Biochemist: The target is a bacterial carboxylate–amine ligase, with this sequence: MKIIEDAIKRGADNLSEFESKQILSAYGIPVTSEKTAKTLEEAVSAANSIGYPIVLKASGENLQHKTELDLIRLDLKDESQVRLAYKELLSESTIPITEVLIQQMLRGNRELMAGLKRDSQFGPCVVFGLGGVLAEILEDVSIRVAPITTFDAMDMMDNIRGKKILEPFRGKPSVDRKTMAELLITLGKIGLENDAVGEIDINPIKLIEGQPVAVDALIILKRIS

The starting design is a 92-residue minibinder: MSEEEVEEYREEIEEALEQMRRFYREYRPFFEKNPKYERKFKLIYKLIQKQQENFDSAENAEDVPEEYVEDFEILVIFLEILREEVEERARR

A model of the two together, with the target as the first chain:
């Protein structure tokens, strides 16, 4: 894919969040509505086009190696808040920020994760589990070697201890298991079709009326040699 | 939320914390031998305490956002996962 080829030519170790989601979206994985902007007026135009509430994030390849939580502004409810947040983000950064990511803010506390890792012996493997910061601590994940069948994907969802979160929750619908299964199958396909992709991390995946949406994503590239 | 709903969740949070304290005492030898599990347990305890503080700091029940309830119930799911794992390992 051209996005991957261009990143390799730049000597990048990973794709930006926006680039990562472009890859996921090209393969049919649902992602947040988002745009990049290099000026305040571009950011405002993007926010108005996407619709409020909005998240602003500092963007760029270099930011993937640092704590990005300090460079995020959440729950921006109107243009005035976007203007203020944009200026604060640029003025408070300890590194140069050349662009920002303007992203739809999705609500929902149920968070999942999915990913791709390469095993030296078995090749690409797909990972599924609970998302968010706490889920990493609990390490409640299921793993399968690609290619992932529909049976594998359904079994992965059934084989985490926290699968209760996939059921109806606080009056909200269960996860759309078919859509989630297709996401897992597709991660395996990306890994099999793209040797340059070393790792994919989608965390969180939020459930919106049961539909999984990738909110944050990182694609790490393999070294060229 | 109504005042009654907020008080019901405050009681549920308090009960969860008390059950965690009882569980820790019951499995103390296991936790002393397994610092990885002890750190996870104490982190979840701290996060549930933060939910208690969130509920207690609201001046009016109607100001308590639905997210607080959802966050608490997700923490209970994580607690159940950890408890089951500790129980299984401690019985071996």
């Amino acid at each position: 894919m051209k996005i991957i080829e261009d990143a390799i030519k730049r000597g990048a170790d990973n794709l930006s969040e926006f680039e990562s989601k472009q890859i996921l979206s090209a393969y049919g994985i649902p992602v947040t509505s988002e745009k990049t902007a290099k000026t305040l007026e571009e950011a405002v135009s993007a926010a108005n086009s996407i619709g409020y509430p909005i998240v602003l994030k500092a963007s760029g390849e270099n930011l993937q190696h640092k704590t990005e939580l300090d460079l995020i502004r959440l729950d921006l409810k109107d243009e005035s808040q976007v203007r203020l947040a944009y200026k604060e983000l640029l003025s408070e950064s300890t590194i140069p920020i050349t662009e920002v990511l303007i992203q739809q803010m999705l609500r929902g506390n149920r968070e999942l994760m999915a990913g791709l890792k390469r095993d030296s012996q078995f090749g690409p493997c797909v990972v599924f589990g609970l998302g968010g910061v706490l889920a990493e601590i609990l390490e409640d994940v299921s793993i399968r070697v690609a290619p992932i069948t529909t049976f594998d994907a359904m079994d992965m969802m059934d084989n985490i201890r926290g699968k209760k979160i996939l059921e109806p929750f606080r009056g909200k619908p269960s996860v759309d298991r078919k859509t989630m299964a297709e996401l897992l199958i597709t991660l395996g396909k990306i890994g099999l079709e793209n040797d340059a992709v070393g790792e994919i991390d989608i965390n969180p995946i939020k459930l919106i009326e049961g539909q999984p949406v990738a909110v944050d994503a990182l694609i790490i590239l393999k070294r060229i040699s | 939320m109504s005042e009654e709903e907020v008080e019901e969740y405050r009681e549920e949070i308090e009960e969860a914390l008390e059950q965690m304290r009882r569980f820790y005492r019951e499995y103390r030898p296991f936790f002393e031998k397994n610092p990885k599990y002890e750190r996870k347990f104490k982190l979840i305890y701290k996060l549930i305490q933060k939910q208690q503080e969130n509920f207690d700091s609201a001046e009016n029940a109607e100001d308590v956002p639905e997210e607080y309830v959802e966050d608490f119930e997700i923490l209970v799911i994580f607690l159940e996962i950890l408890r089951e794992e500790v129980e299984e390992r401690a019985r071996r």

How does it sit?

Structural biologist: The structures and shifts in binding discussed here are all computed, not measured. Binder helix 3 provides most of the interface. Its Ile74, Ile77 and Phe78 meet a hydrophobic surface that includes target Leu134, Leu138, Ile165 and Phe169, while its glutamates pair with target Arg161, Lys164, Arg170 and Lys172. Helix 2 rests against target Leu134 and Ile137. Throughout, residues numbered above 100 are the target's, and the rest are the binder's.

Biochemist: What happens in the first trial, with Glu70Asp and Leu75Phe?

Structural biologist: The pair is predicted to boost binding, and this design becomes the parent for further changes. On helix 3, the shorter Asp70 trades a salt bridge with Lys172 for one with Arg170, loses a hydrogen bond to Asn109 and picks up Phe169. Leu75 only grazes Leu134, and Phe75 has no lasting contact. Asp70 seems the likelier contributor, though the changes aren't separated.

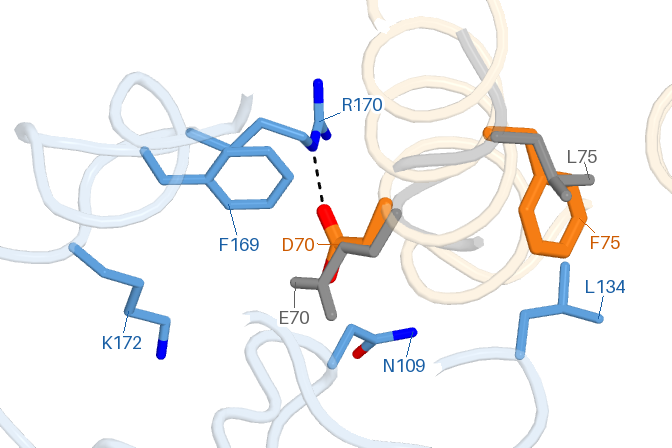
Glu70Asp and Leu75Phe, with old side chains gray, new ones orange, and target Asn109, Leu134, Phe169, Arg170 and Lys172 blue. These views use one predicted model apiece and draw its polar contacts as dashes; the text follows the consensus of the predictions, so the two can differ.

Biochemist: What about Ile74His with Glu84Trp?

Structural biologist: A large predicted loss, so the parent stays. In the parent, Ile74 nestles against Asn109, Ile165 and Phe169, and Glu84 pairs with Arg161. The variant can't be placed reliably, so its contacts are unknown. A polar ring in a greasy site and a missing charge could both hurt.

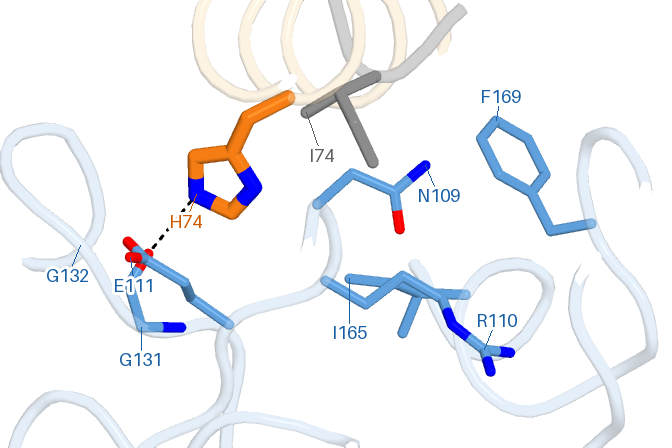
Ile74His among target residues including Asn109, Ile165 and Phe169.

Biochemist: And Lys36Asn with Glu84Leu?

Structural biologist: That is a poorer predicted binder, and neither change is kept. Two salt bridges go: Lys36 on helix 2 with Glu139, and Glu84 with Arg161. Asn36 has no steady partner, and Leu84 hardly reaches the arginine. Either lost pairing could matter.

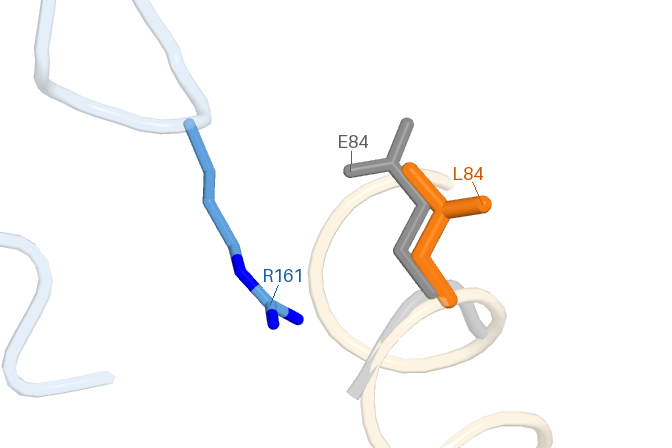
Glu84Leu beside target Arg161.

Biochemist: How do Glu73Ala and Glu85Met fare?

Structural biologist: They are favored by the calculation and enter the parent. On helix 3, Ala73 still lies against Phe169 and Arg170, so those contacts need no long side chain. Met85 gives up a salt bridge but stays against Arg161, perhaps suiting the arginine's hydrocarbon stem. The Lys36 bridge to Glu139 also disappears, so the contacts don't readily explain the gain.

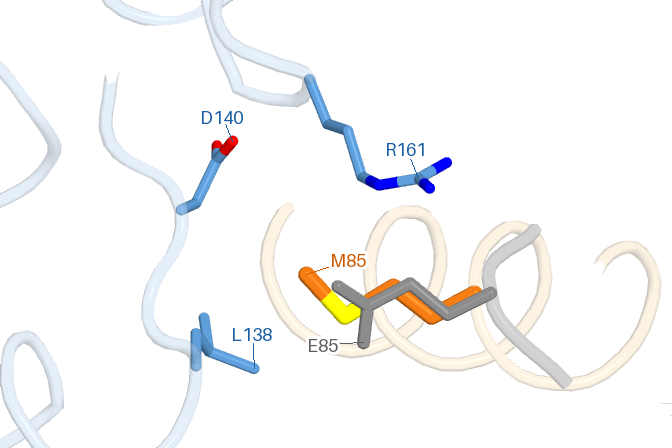
Glu85Met with target Leu138, Asp140 and Arg161.

Biochemist: What comes of Leu43Glu with Glu84Leu?

Structural biologist: They are predicted to diminish binding and are dropped. Leu43 on helix 2 touches Leu134 and Ile137, whereas Glu43 keeps only Leu134, placing a charge beside a nonpolar surface. Leu84 again forfeits the Arg161 bridge, and Glu80 loses its bridge to Lys164. A new contact between Leu82 and Leu138 apparently doesn't compensate.

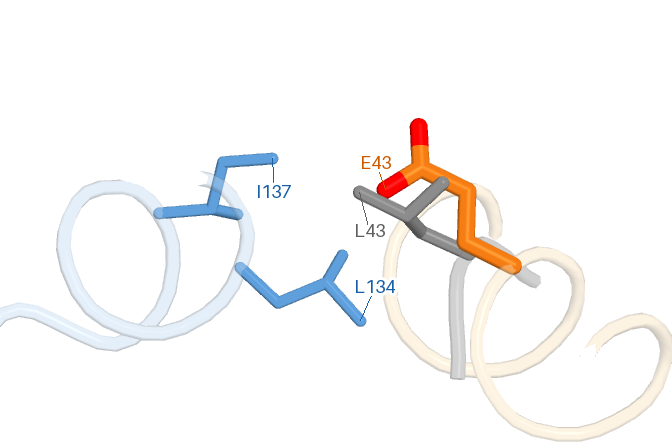
Leu43Glu next to target Leu134 and Ile137.

Biochemist: And Leu47Tyr with Glu84Tyr?

Structural biologist: The calculation disfavors them, so the parent stands. Position 47 on helix 2 meets Leu134 either way. Tyr84 leans on Arg161 without the salt bridge, while Phe75 gains Leu134 and Phe78 gains Ala135. Every replacement of Glu84 accompanies a loss, suggesting that its charge matters, although it never changes alone.

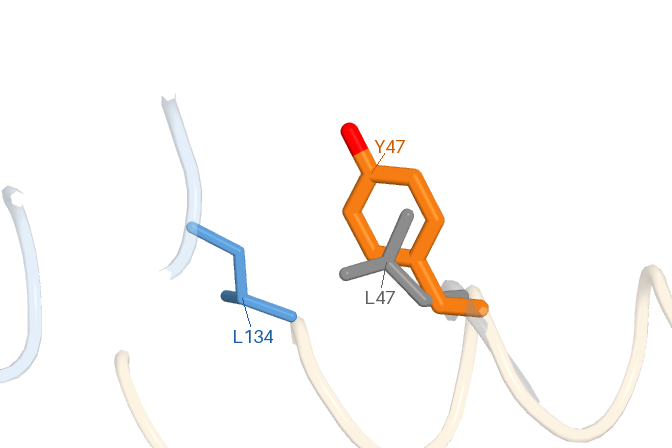
Leu47Tyr beside target Leu134.

Biochemist: What does the trial of Ile74Val and Glu88Tyr show?

Structural biologist: A much poorer predicted binder, which is set aside. Valine, one carbon smaller, keeps Asn109 and Phe169 but no longer reaches Ile165. Farther along helix 3, Tyr88 loses the glutamate's bridge to Arg161 and finds no stable substitute. Packing also lapses between Leu43 and Leu134, and between Asp70 and Arg170. Looser hydrophobic fit and lost charge pairing may both contribute.

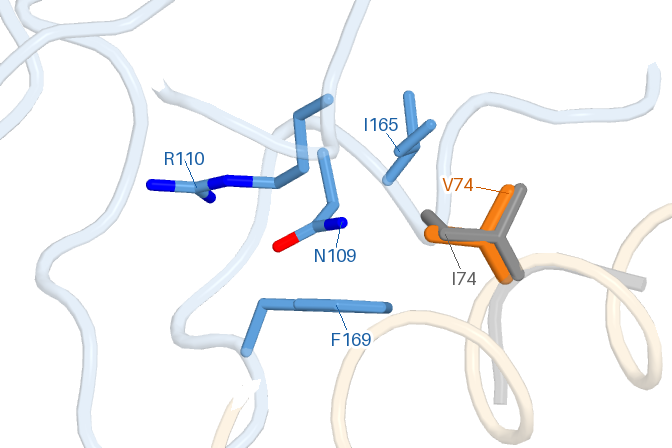
Ile74Val with target Asn109, Arg110, Ile165 and Phe169.

Biochemist: How about Ile44Leu with Asp70Glu?

Structural biologist: A predicted loss, and neither is retained. Ile44 on helix 2 skims Leu138, while Leu44 has no persistent contact. Restoring Glu70 moves the salt bridge from Arg170 back to Lys172, and the Glu67 backbone gains a hydrogen bond to Asn109. Together with the first trial, this suggests the shorter acid fits better beside Arg170.

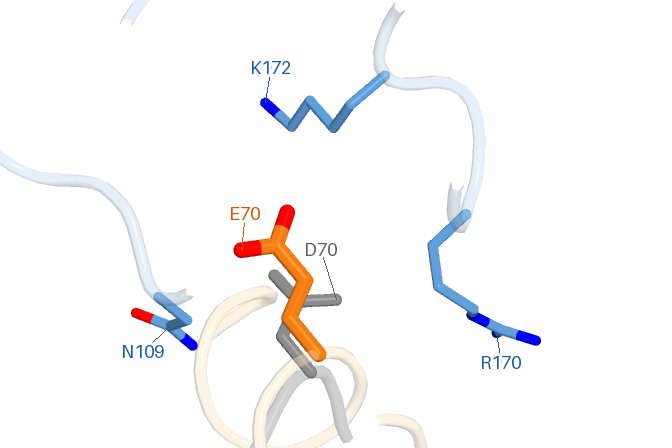
Asp70Glu with target Asn109, Arg170 and Lys172.

Biochemist: And Asn54Lys with Phe78Ala?

Structural biologist: The combination is predicted to be advantageous and makes the new parent. Position 54 on helix 2 has no steady target contact in either form. Phe78 touches Leu130, Leu134 and Leu138, but Ala78 keeps only Leu134. Meanwhile Leu43 and Leu47 leave Leu134, Ile44 meets Ile137, and Leu47 meets Val133. Removing the ring may let helix 2 settle differently, though Lys54 could contribute too.

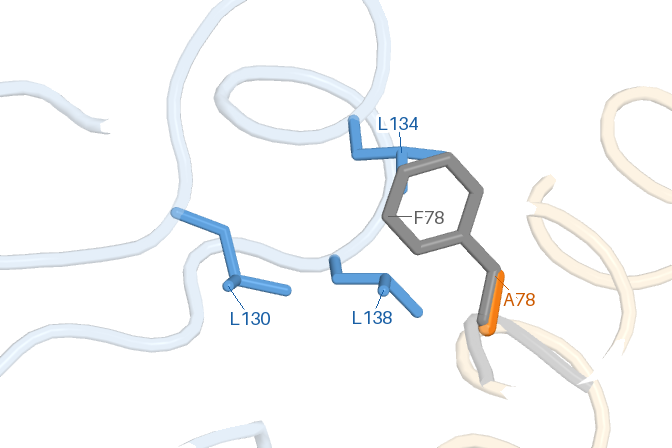
Phe78Ala with target Leu130, Leu134 and Leu138.

Biochemist: What do Asp70Trp and Ala78Trp do?

Structural biologist: They are predicted to be damaging, and the parent is unchanged. Trp70 hydrogen-bonds to Asn109 and spreads over Arg110, Phe169, Arg170 and Lys172, but sacrifices the bridges that Asp70 now makes to both Arg170 and Lys172. Trp78 adds Leu138, while Ile44 and Leu47 lose their new contacts and Ile74 leaves Phe169. Added bulk seems a poor exchange for charge pairing and the parent's fit.

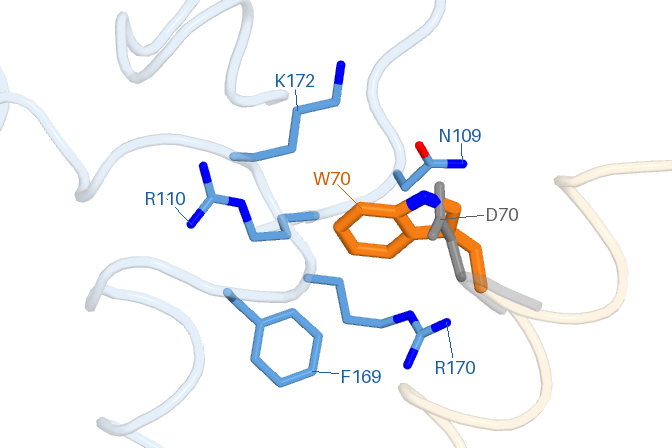
Asp70Trp with target Asn109, Arg110, Phe169, Arg170 and Lys172.

Biochemist: What about Lys40Arg with Val69Ala?

Structural biologist: Predicted binding is about the same, so the parent stays. On helix 2, Arg40 keeps the lysine's packing and backbone hydrogen bond with Ile137 and its bridge to Glu139, adding a hydrogen bond to the Leu138 backbone. On helix 3, Ala69 largely loses the valine's contact with Arg170, which gains a hydrogen bond from Tyr9 on helix 1. Small effects may cancel.

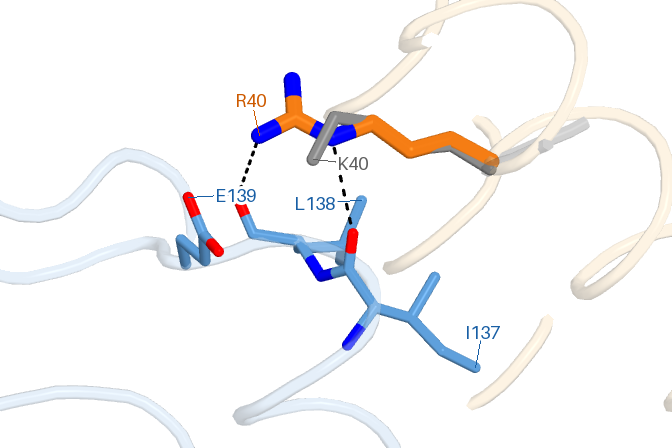
Lys40Arg with target Ile137, Leu138 and Glu139.

Biochemist: And Lys40Arg with Glu66Gln?

Structural biologist: They are predicted to be tolerated, without a gain, and aren't adopted. Arg40 again adds its hydrogen bond. Neutral Gln66 on helix 3 loses the bridge to Arg170, and Asp70 loses its bridge to Lys172. Those pairings may be minor, or offset by Arg40.

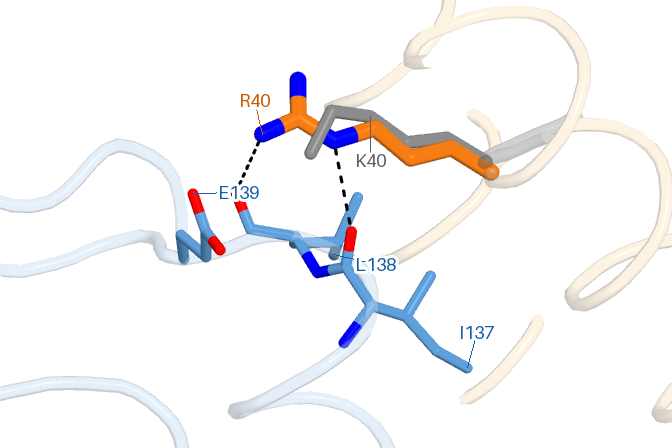
Lys40Arg beside target Ile137, Leu138 and Glu139.

Biochemist: How does Lys36His with Lys40Arg fare?

Structural biologist: The calculation finds little difference, leaving the parent in place. Position 36 only brushes Glu139 before and after. Arg40 reaches the Leu138 backbone again, while Leu47 loses Val133. Across these pairings, the extra hydrogen bond brings no evident benefit.

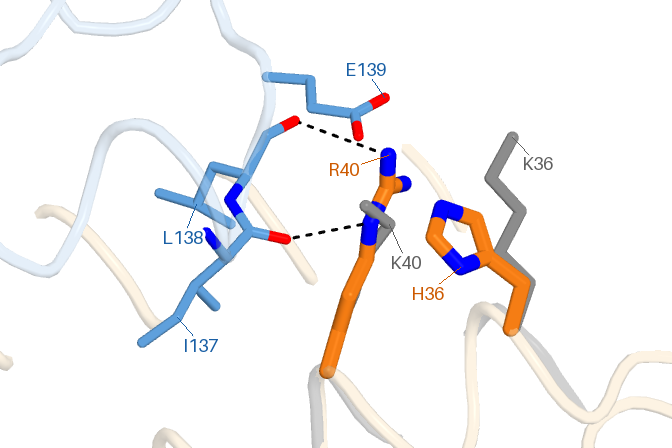
Lys40Arg and Lys36His with target Ile137, Leu138 and Glu139.

Biochemist: What happens with Asp70Trp and Glu80Trp?

Structural biologist: They are predicted to diminish binding and are discarded. Trp70 again replaces salt bridges with broad packing. On helix 3, Trp80 abandons the Lys164 bridge and makes no lasting contact. Glu84 gains packing against Arg161, but Leu47 leaves Val133 and Ala73 leaves Arg170. These basic target residues seem to prefer acidic partners to large rings.

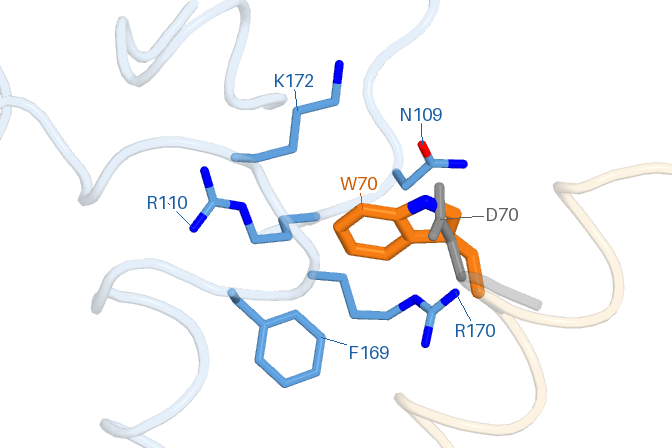
Asp70Trp among target Asn109, Arg110, Phe169, Arg170 and Lys172.

Biochemist: And Val69Trp with Ala78Leu?

Structural biologist: They are strongly disfavored by the calculation, so neither is kept. Trp69 rests on Arg170 as valine does, with no new partner for its bulk. Leu78 adds Ala135 and Leu138, but Ile44 leaves Ile137 and Leu47 shifts from Val133 back to Leu134. That echoes Trp78, hinting that larger residues here disturb the seating of helix 2, though Trp69 may share responsibility.

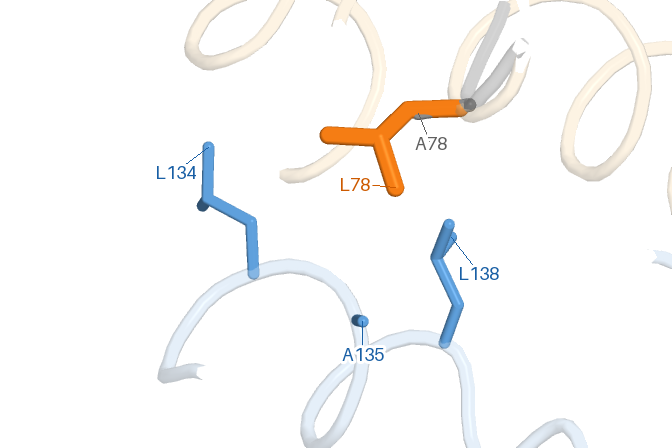
Ala78Leu with target Leu134, Ala135 and Leu138.

Biochemist: Which design comes out best overall?

Structural biologist: The one carrying Asn54Lys, Glu70Asp, Glu73Ala, Leu75Phe, Phe78Ala and Glu85Met. It is a far better predicted binder than the start, with a confidently modelled interface. Its sequence is: MSEEEVEEYREEIEEALEQMRRFYREYRPFFEKNPKYERKFKLIYKLIQKQQEKFDSAENAEDVPEEYVDDFAIFVIALEILREMVEERARR

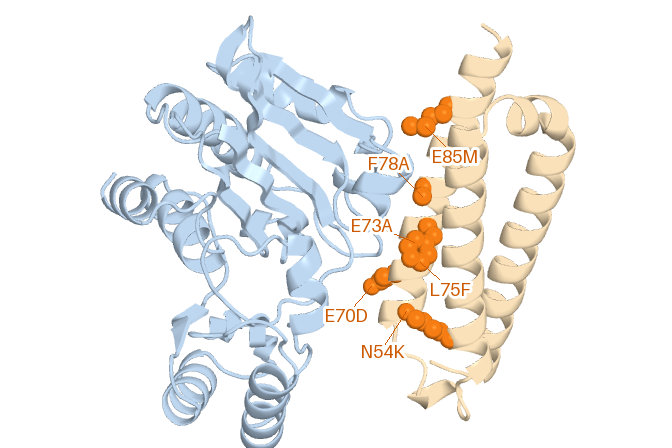
The whole final complex, with the target pale blue, the binder pale orange, and side chains that differ from the start as orange spheres.

Biochemist: So what does this target want from a binder?

Structural biologist: The predictions favor a snug hydrophobic center flanked by acids, though paired changes make each position's preference an inference. On helix 3, that means Ile74 against Ile165 and Phe169, supported by Ile77 and Ile81, with small residues at 73 and 78. Around them, Asp70 pairs with Arg170 and Lys172, Glu80 with Lys164, and Glu84 and Glu88 with Arg161, where Met85 also rests. Helix 2 supplies aliphatic side chains at 43, 44 and 47 for Val133 and Ile137, and lysine or arginine at 40 for Glu139.

The calculation disfavors designs that remove the acids at 70, 80, 84 or 88, shrink Ile74 or make it polar, put an acid at 43, or add bulk at 69 and 78. Touching more of the target does not by itself bring a predicted gain.